# Mutating a minibinder against the bS18 alanine N-acetyltransferase

The target was the [ribosomal protein bS18]-alanine N-acetyltransferase from Actinomycetes, an enzyme that acetylates the N-terminus of a small-subunit ribosomal protein. The site centered on a β-strand near the target's own N-terminus, flanked by a helix, another strand and nearby loops.

Target sequence: MTSVLVGPLLRADAERCAELEELLFPGDDPWSAQAFRDEIGAGHVYVGVRSDGLLVGYAGLAFTAGPPQPEAEVHTIGVDPAHQGRGLGRVLLHRLLTPADEVGATIFLEVRTDNEPARRLYESEGFEIVGVRKRYYRPSGADAYTMRRDARA

Starting minibinder, 65 residues: SVIAYNFPEGGFMVIALTPDDARHFIRRALAGPEFAEVTTYLTDDERRRFRRALEETVARLDADR

Computed backbone of the complex, before any changes:
């Protein structure tokens, strides 16, 4: 296994992130490079994983409501297919959860109903299915579960 | 199982299978362009502290062999 560096996602990473989005989420309205640039540095949590200088994973969480009941949303988590199966998704998820837990946020995300590995990861970290969004992803038309993780404060 | 080395001097973490893997990885990162590329958001003082923390970690790993 190659060692990796985990740290802040940079605006310079935007094009690589968009490349990975297209690889991972074709047909599910993958995020553009501009979407990543808009989010990075906006007071939200964006993190990356690098192997030998190459970005091989990224994740982002945006705060969507403040006190008295803070809320956040996981916007994306992606790992380069060549580096999947090595626990990097959980590493990225934890880097989002820690700052959200520090402010006591309730956290939401959407995940394809057929993505059982991702669902199991989220359940293991305290997320529960609370709804279904029909034809959430476009143009694929895939359904999503909405999952919620209660505030830890 | 993996080993995490935290570097709060920029919110970085190195993840490796063994202390030797971590030592080798950190040495390569310090010698190559990666360090400069991933620290562009740091001030010069913050970057110096992060570099020093990486170097101290390598030295500790060497001493533990």
């Amino acid at each position: 296994m190659t060692s990796v560096l985990v740290g802040p996602l940079l605006r310079a990473d935007a094009e690589r992130c968009a490349e990975l989005e297209e690889l991972l989420f074709p047909g599910d309205d993958p995020w553009s490079a501009q979407a990543f640039r808009d989010e990075i540095g906006a007071g939200h949590v964006y993190v990356g994983v690098r192997s030998d200088g190459l970005l091989v994973g990224y994740a982002g969480l945006a705060f969507t409501a403040g006190p008295p009941q803070p809320e956040a949303e996981v916007h994306t988590i992606g790992v380069d297919p060549a580096h999947q199966g090595r626990g990097l998704g959980r590493v990225l998820l934890h880097r989002l959860l820690t700052p959200a837990d520090e402010v006591g946020a309730t956290i939401f995300l959407e995940v394809r109903t057929d993505n059982e590995p991702a669902r199991r990861l989220y359940e293991s970290e305290g997320f529960e299915i609370v709804g279904v969004r029909k034809r959430y992803y476009r143009p694929s038309g895939a359904d999503a579960y909405t999952m919620r993780r209660d505030a830890r404060a | 199982s993996v080993i995490a080395y935290n570097f709060p001097e920029g919110g970085f973490m190195v993840i490796a299978l063994t202390p030797d893997d971590a030592r080798h990885f950190i040495r390569r990162a310090l010698a190559g362009p990666e360090f400069a590329e991933v620290t562009t958001y740091l001030t010069d003082d913050e970057r110096r502290r992060f570099r020093r923390a990486l170097e101290e970690t390598v030295a500790r790993l060497d001493a533990d062999r």

All structures and effects described here came from computational modelling of the interface, with nothing measured in the lab.

In the starting model, the binder's second strand paired with the target strand, binder M13 and I15 making backbone hydrogen bonds with target V6 and V4, respectively. The binder's two helices added contacts around target L5. Each variant was built on the best design so far and compared with it, and all mutations were in the binder.

## 1. L17D

Binder L17, in the loop after the second strand, rested against target M1. Replacing it with aspartate gave a large predicted gain, and this variant became the best design so far.

D17 still touched target M1, while binder E34 lost its hydrogen bond to the backbone of target G53, so the contacts did not explain the gain. Possibly this loop near the target's N-terminus suited an acidic side chain better than a greasy one.

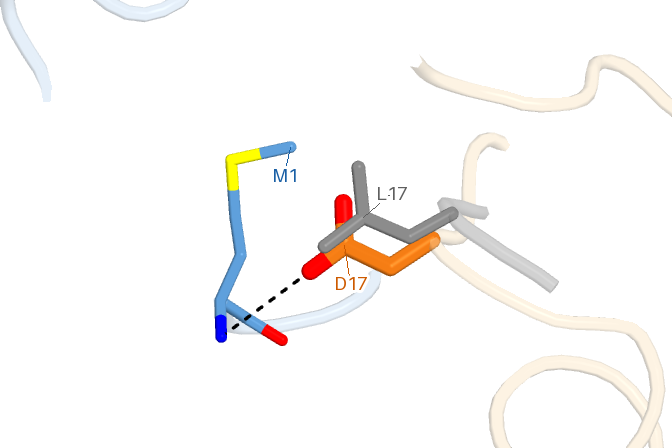
L17D beside target M1, with the old side chain in gray, the new one in orange and the target in blue. Dashes in these pictures mark polar contacts in a single prediction; only those that persist from model to model count as bonds in the text.

## 2. V38E

V38, on the binder's second helix, contacted target L5 and R50. With glutamate there, the design was far less likely to bind, by the model, and valine stayed.

No reliable bound arrangement emerged. Although target R50 offered a possible salt bridge, the cost of burying a carboxylate against target L5 probably outweighed it.

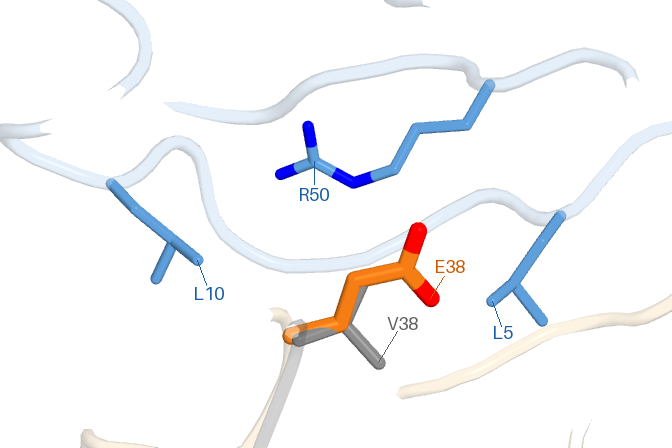
V38E with target L5, L10 and R50.

## 3. F25R/V38S

This variant changed both binder helices: F25 had covered target S3, V4 and L5, and V38 had met target L5 and R50. Predicted affinity was much lower, and neither mutation was kept.

The model could not place the binder with confidence. Removing hydrophobic cover from target L5 was a plausible cause, but the share due to each mutation could not be separated.

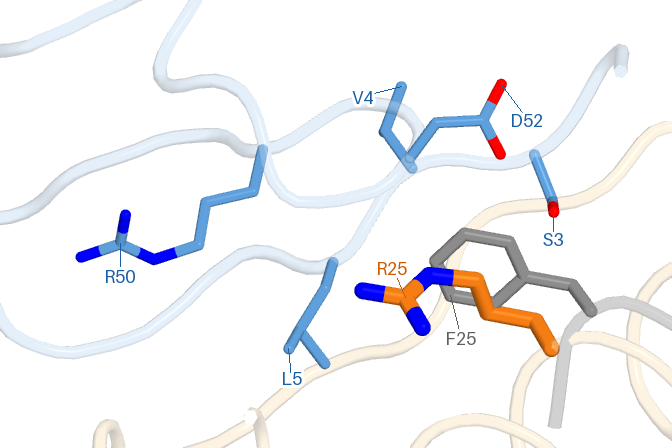
F25R with target S3, V4, L5, R50 and D52.

## 4. E34R

E34, on the binder's second helix, lay against target G53. Reversing its charge with arginine was predicted to impair binding severely, so glutamate was retained.

R34 still reached target G53, leaving no lost contact to blame. One possibility was that a long, positive side chain was unwelcome near target R50.

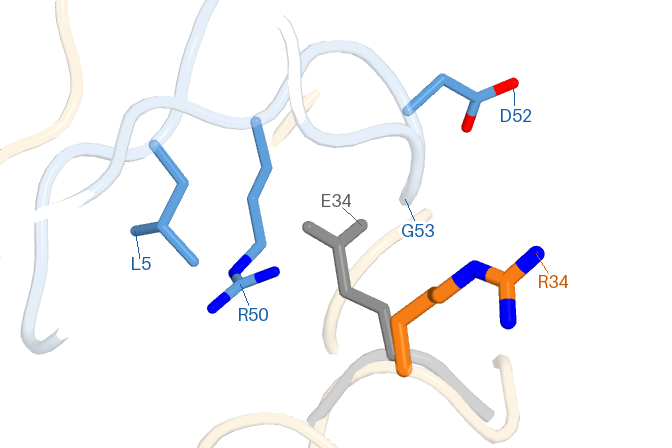
E34R with target L5, R50, D52 and G53.

## 5. I15L

Binder I15 paired its backbone with target V4 and nestled among target V4, V6 and V91. Swapping it for leucine left predicted affinity about the same, and the best design so far kept isoleucine.

L15 preserved both the backbone pairing and the hydrophobic contacts. This patch apparently accepted either branching pattern in a side chain of that size.

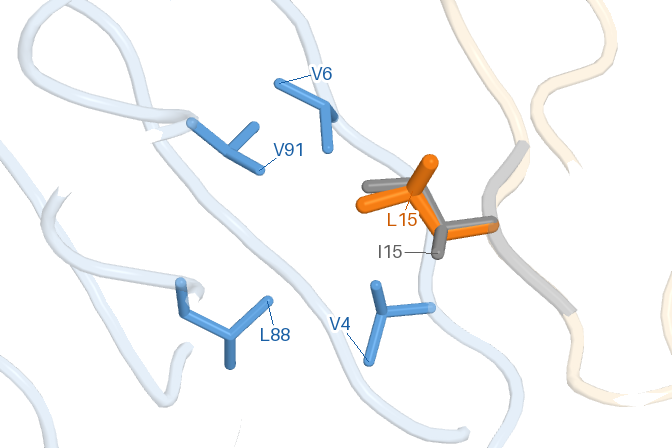
I15L with target V4, V6, L88 and V91.

## 6. A16N

A16, on the binder's second strand, only grazed target S3. Asparagine in its place brought a large predicted loss and was dropped.

The variant had no dependable docked structure to inspect. Asparagine is larger, more polar and often unfavorable in strands, so it may have disturbed the binder's own fold even though the position made little direct contact.

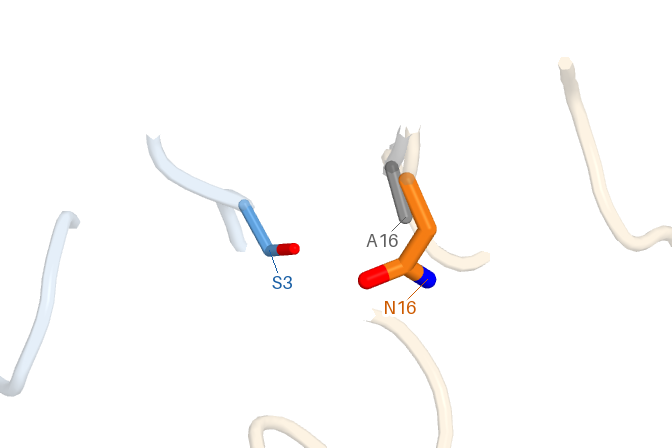
A16N near target S3, with the variant superimposed on the earlier design's pose.

## 7. M13P

Binder M13 joined the second strand to target V6 through backbone hydrogen bonding. Proline made the design much less likely to bind, by the model, and methionine remained.

No convincing complex formed in the prediction. Proline lacks an amide hydrogen and restricts backbone geometry, which most likely broke the pairing between the strands.

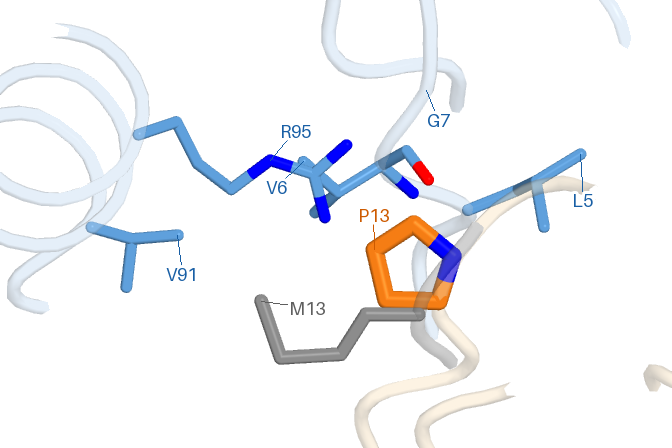
M13P overlaid on the earlier design's pose, with target L5, V6, G7, V91 and R95.

## 8. V14I

V14, in the middle of the binder's pairing strand, made only glancing contact with target V4 and L5. Predicted affinity was lower with isoleucine, and the mutation was not carried forward.

I14 did settle against target L5, so the added contact gave no explanation for the loss. The extra methyl group may have crowded a region already occupied by other binder side chains.

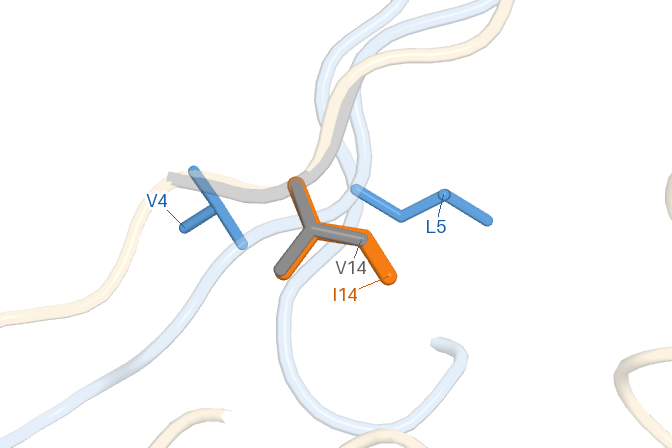
V14I with target V4 and L5.

## 9. F12W/I15V

Both mutations fell on the binder's second strand, where F12 had spanned target L5, G7 and P8, and I15 had touched target V4, V6 and V91. Together they were predicted to impair binding greatly, and both were discarded.

W12 held on to target L5 alone. V15 kept its backbone bond and contact with target V4 but no longer reached V6 or V91. Elsewhere, binder R28 lost its salt bridge to target D52, and binder V38 came away from target L5. A bulkier ring combined with a shorter aliphatic side chain may have shifted the whole interface, though neither was tested alone.

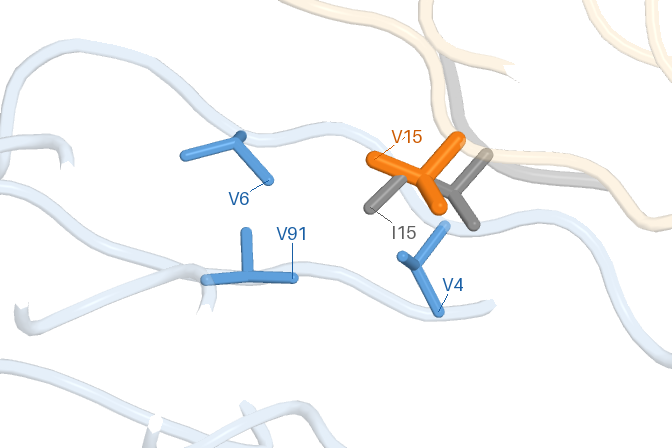
I15V with target V4, V6 and V91.

## 10. D17F

Binder D17, the loop residue next to target M1, was changed to phenylalanine. The result was a large predicted loss, and aspartate stayed.

F17 still touched target M1, binder M13 gained contact with target R95, and binder D21 gained a backbone hydrogen bond to target S3. These additions did not account for the outcome. Since leucine and phenylalanine both fared far worse than aspartate, the position seemed to disfavor hydrophobic side chains.

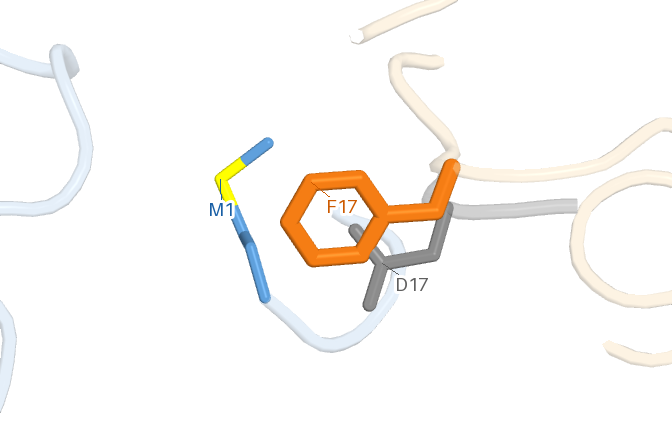
D17F with target M1.

## 11. V2W/I15L

Binder V2, in the N-terminal loop, had no consistent target contact in the best design so far, while I15 sat against target V4, V6 and V91. With tryptophan and leucine at these positions, predicted affinity was higher, and both mutations were carried forward.

W2 lay against target R86 and L88 and hydrogen bonded to the R86 backbone. L15 kept isoleucine's contacts, and binder E34 regained its hydrogen bond to target G53. Because I15L alone had been neutral, tryptophan was the likelier source of the gain, its large indole offering both reach and a hydrogen bond donor.

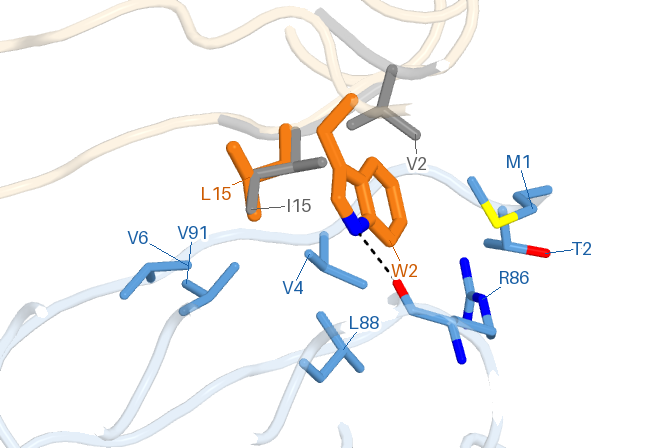
V2W/I15L with target M1, T2, V4, V6, R86, L88 and V91.

## 12. D17E

By this point, binder D17 only brushed target M1. Lengthening it to glutamate made no appreciable difference to predicted binding, so aspartate was kept.

E17 made similarly faint contact with target T2. This fit the idea that acidity or polarity mattered more in this loop than any particular contact.

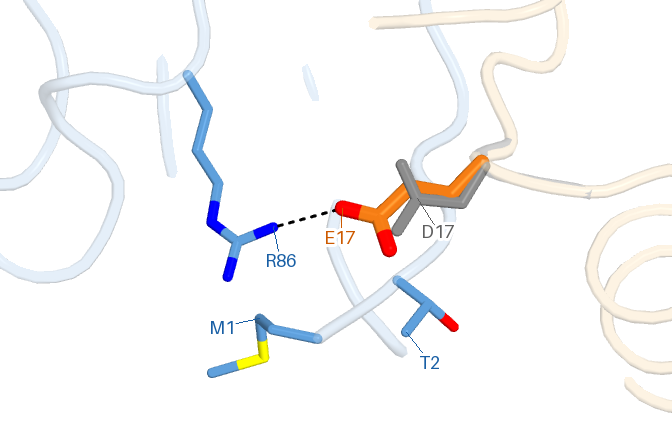
D17E with target M1, T2 and R86.

## 13. A29L

A29, on the binder's first helix, had no persistent contact with the target. Leucine there was predicted to improve binding, and the variant became the best design so far.

L29 reached target L5, joining binder F12, F25 and V38 around it. The longer side chain probably filled hydrophobic space that alanine had left open.

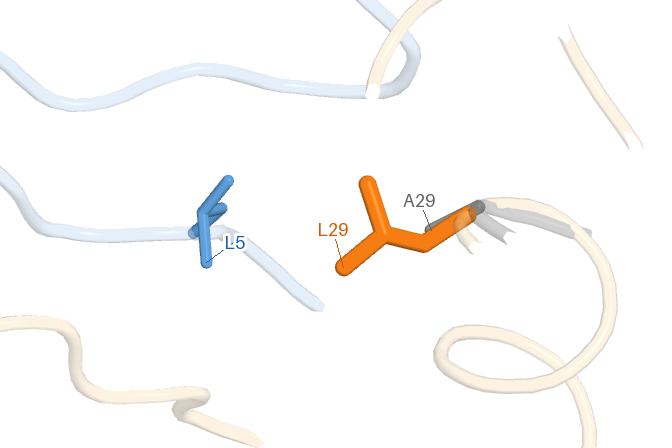
A29L with target L5.

## 14. L15P/E37Q

Binder L15 paired with the backbone of target V4 and contacted V4, V6 and V91, whereas E37, on the binder's second helix, scarcely met target L10. The double mutant was far less likely to bind, by the model, and was set aside.

Its position on the target could not be predicted reliably. Proline in the pairing strand was the natural suspect, as with M13P, but a contribution from E37Q could not be excluded.

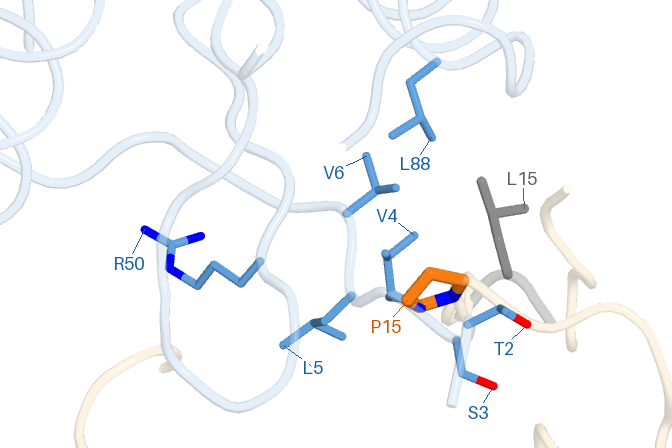
L15P mapped onto the earlier design's pose, with target T2, S3, V4, L5, V6, R50 and L88.

## 15. E34V

Binder E34 touched target G53 and hydrogen bonded to its backbone. With valine, predicted affinity was essentially unchanged, and glutamate remained in place.

V34 traded those interactions for contact with target D52. Glutamate therefore looked dispensable, suggesting that the E34R loss arose from arginine's charge or length more than from removal of the acid.

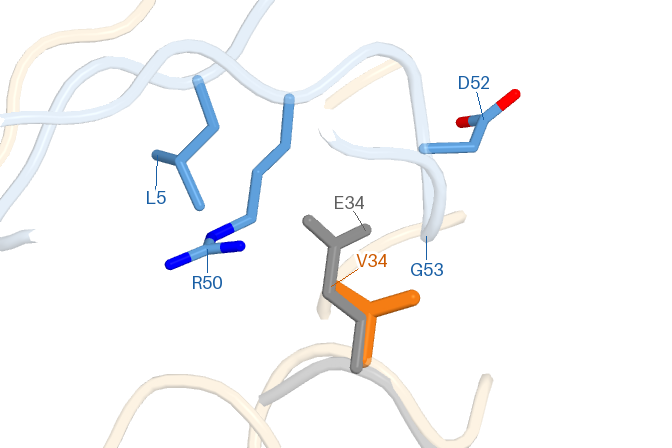
E34V with target L5, R50, D52 and G53.

## 16. F25W

F25, on the binder's first helix, lay across target S3, V4 and L5. Enlarging it to tryptophan caused a large predicted loss, and phenylalanine was retained.

W25 contacted target S3 and L5 but not V4, and binder L29 lost its contact with target L5. The wider ring probably fit the strand less well and displaced its neighbor one helical turn away.

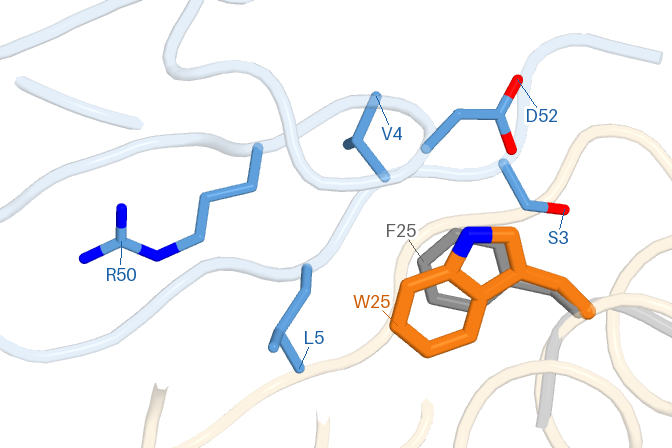
F25W with target S3, V4, L5, R50 and D52.

## 17. L15I/V38I

Isoleucine replaced both binder L15, which touched target V4, V6 and V91, and binder V38, which touched target L5 and R50. Predicted affinity was lower, and neither mutation was kept.

Both isoleucines preserved their predecessors' contacts, but binder W2 shifted from target L88 to V91. Extra bulk at position 38 may have been responsible. However, the earlier neutral swap at position 15 had been made without W2, so either mutation could have contributed.

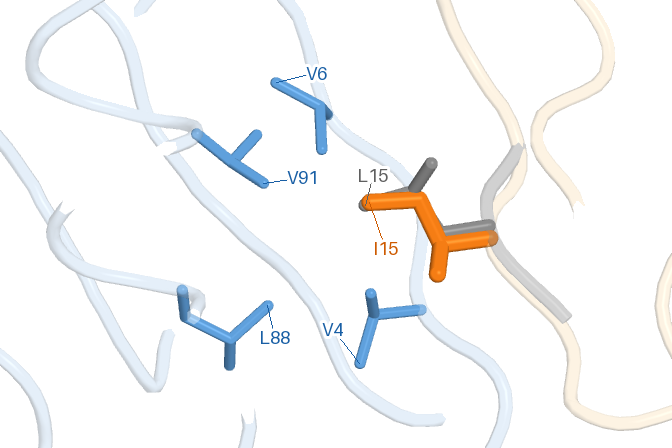
L15I with target V4, V6, L88 and V91.

## The resulting design

The best design overall was V2W/I15L/D17/L29 at the four changed positions, reached through V2W/I15L/L17D/A29L. Its predicted affinity was much higher than that of the start, and its interface was modelled with confidence.

Final sequence: SWIAYNFPEGGFMVLADTPDDARHFIRRLLAGPEFAEVTTYLTDDERRRFRRALEETVARLDADR

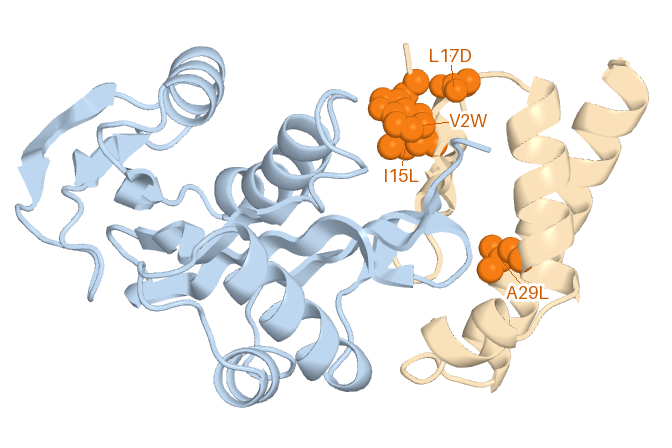
The whole final complex, with the target in pale blue, the binder in pale orange and the side chains that differ from the start as orange spheres.

## What this target wants from a binder

The predictions favored a regular binder strand whose backbone paired with target V6 and V4 at positions 13 and 15. Leucine or isoleucine at 15 reached the patch formed by target V4, V6 and V91. Around target L5, they favored a closely fitted hydrophobic cluster of binder F12, F25, L29 and V38.

At the edges, the models preferred tryptophan at binder position 2, against target R86 and L88, and an acidic residue at 17, where the final aspartate hydrogen bonded to target T2. Binder position 34 accepted glutamate or valine. The final model also had binder R28 in a salt bridge with target D52 and binder Y41 against target P8 and L10, though neither position was varied.

The predictions argued against proline in the binder's pairing strand, asparagine at 16, large hydrophobic residues at 17, arginine at 34 and charge within the cluster around target L5. Added bulk was favored where it seemed to reach open space, as at binder positions 2 and 29, and disfavored at 14 and 25, where the fit was probably already tight.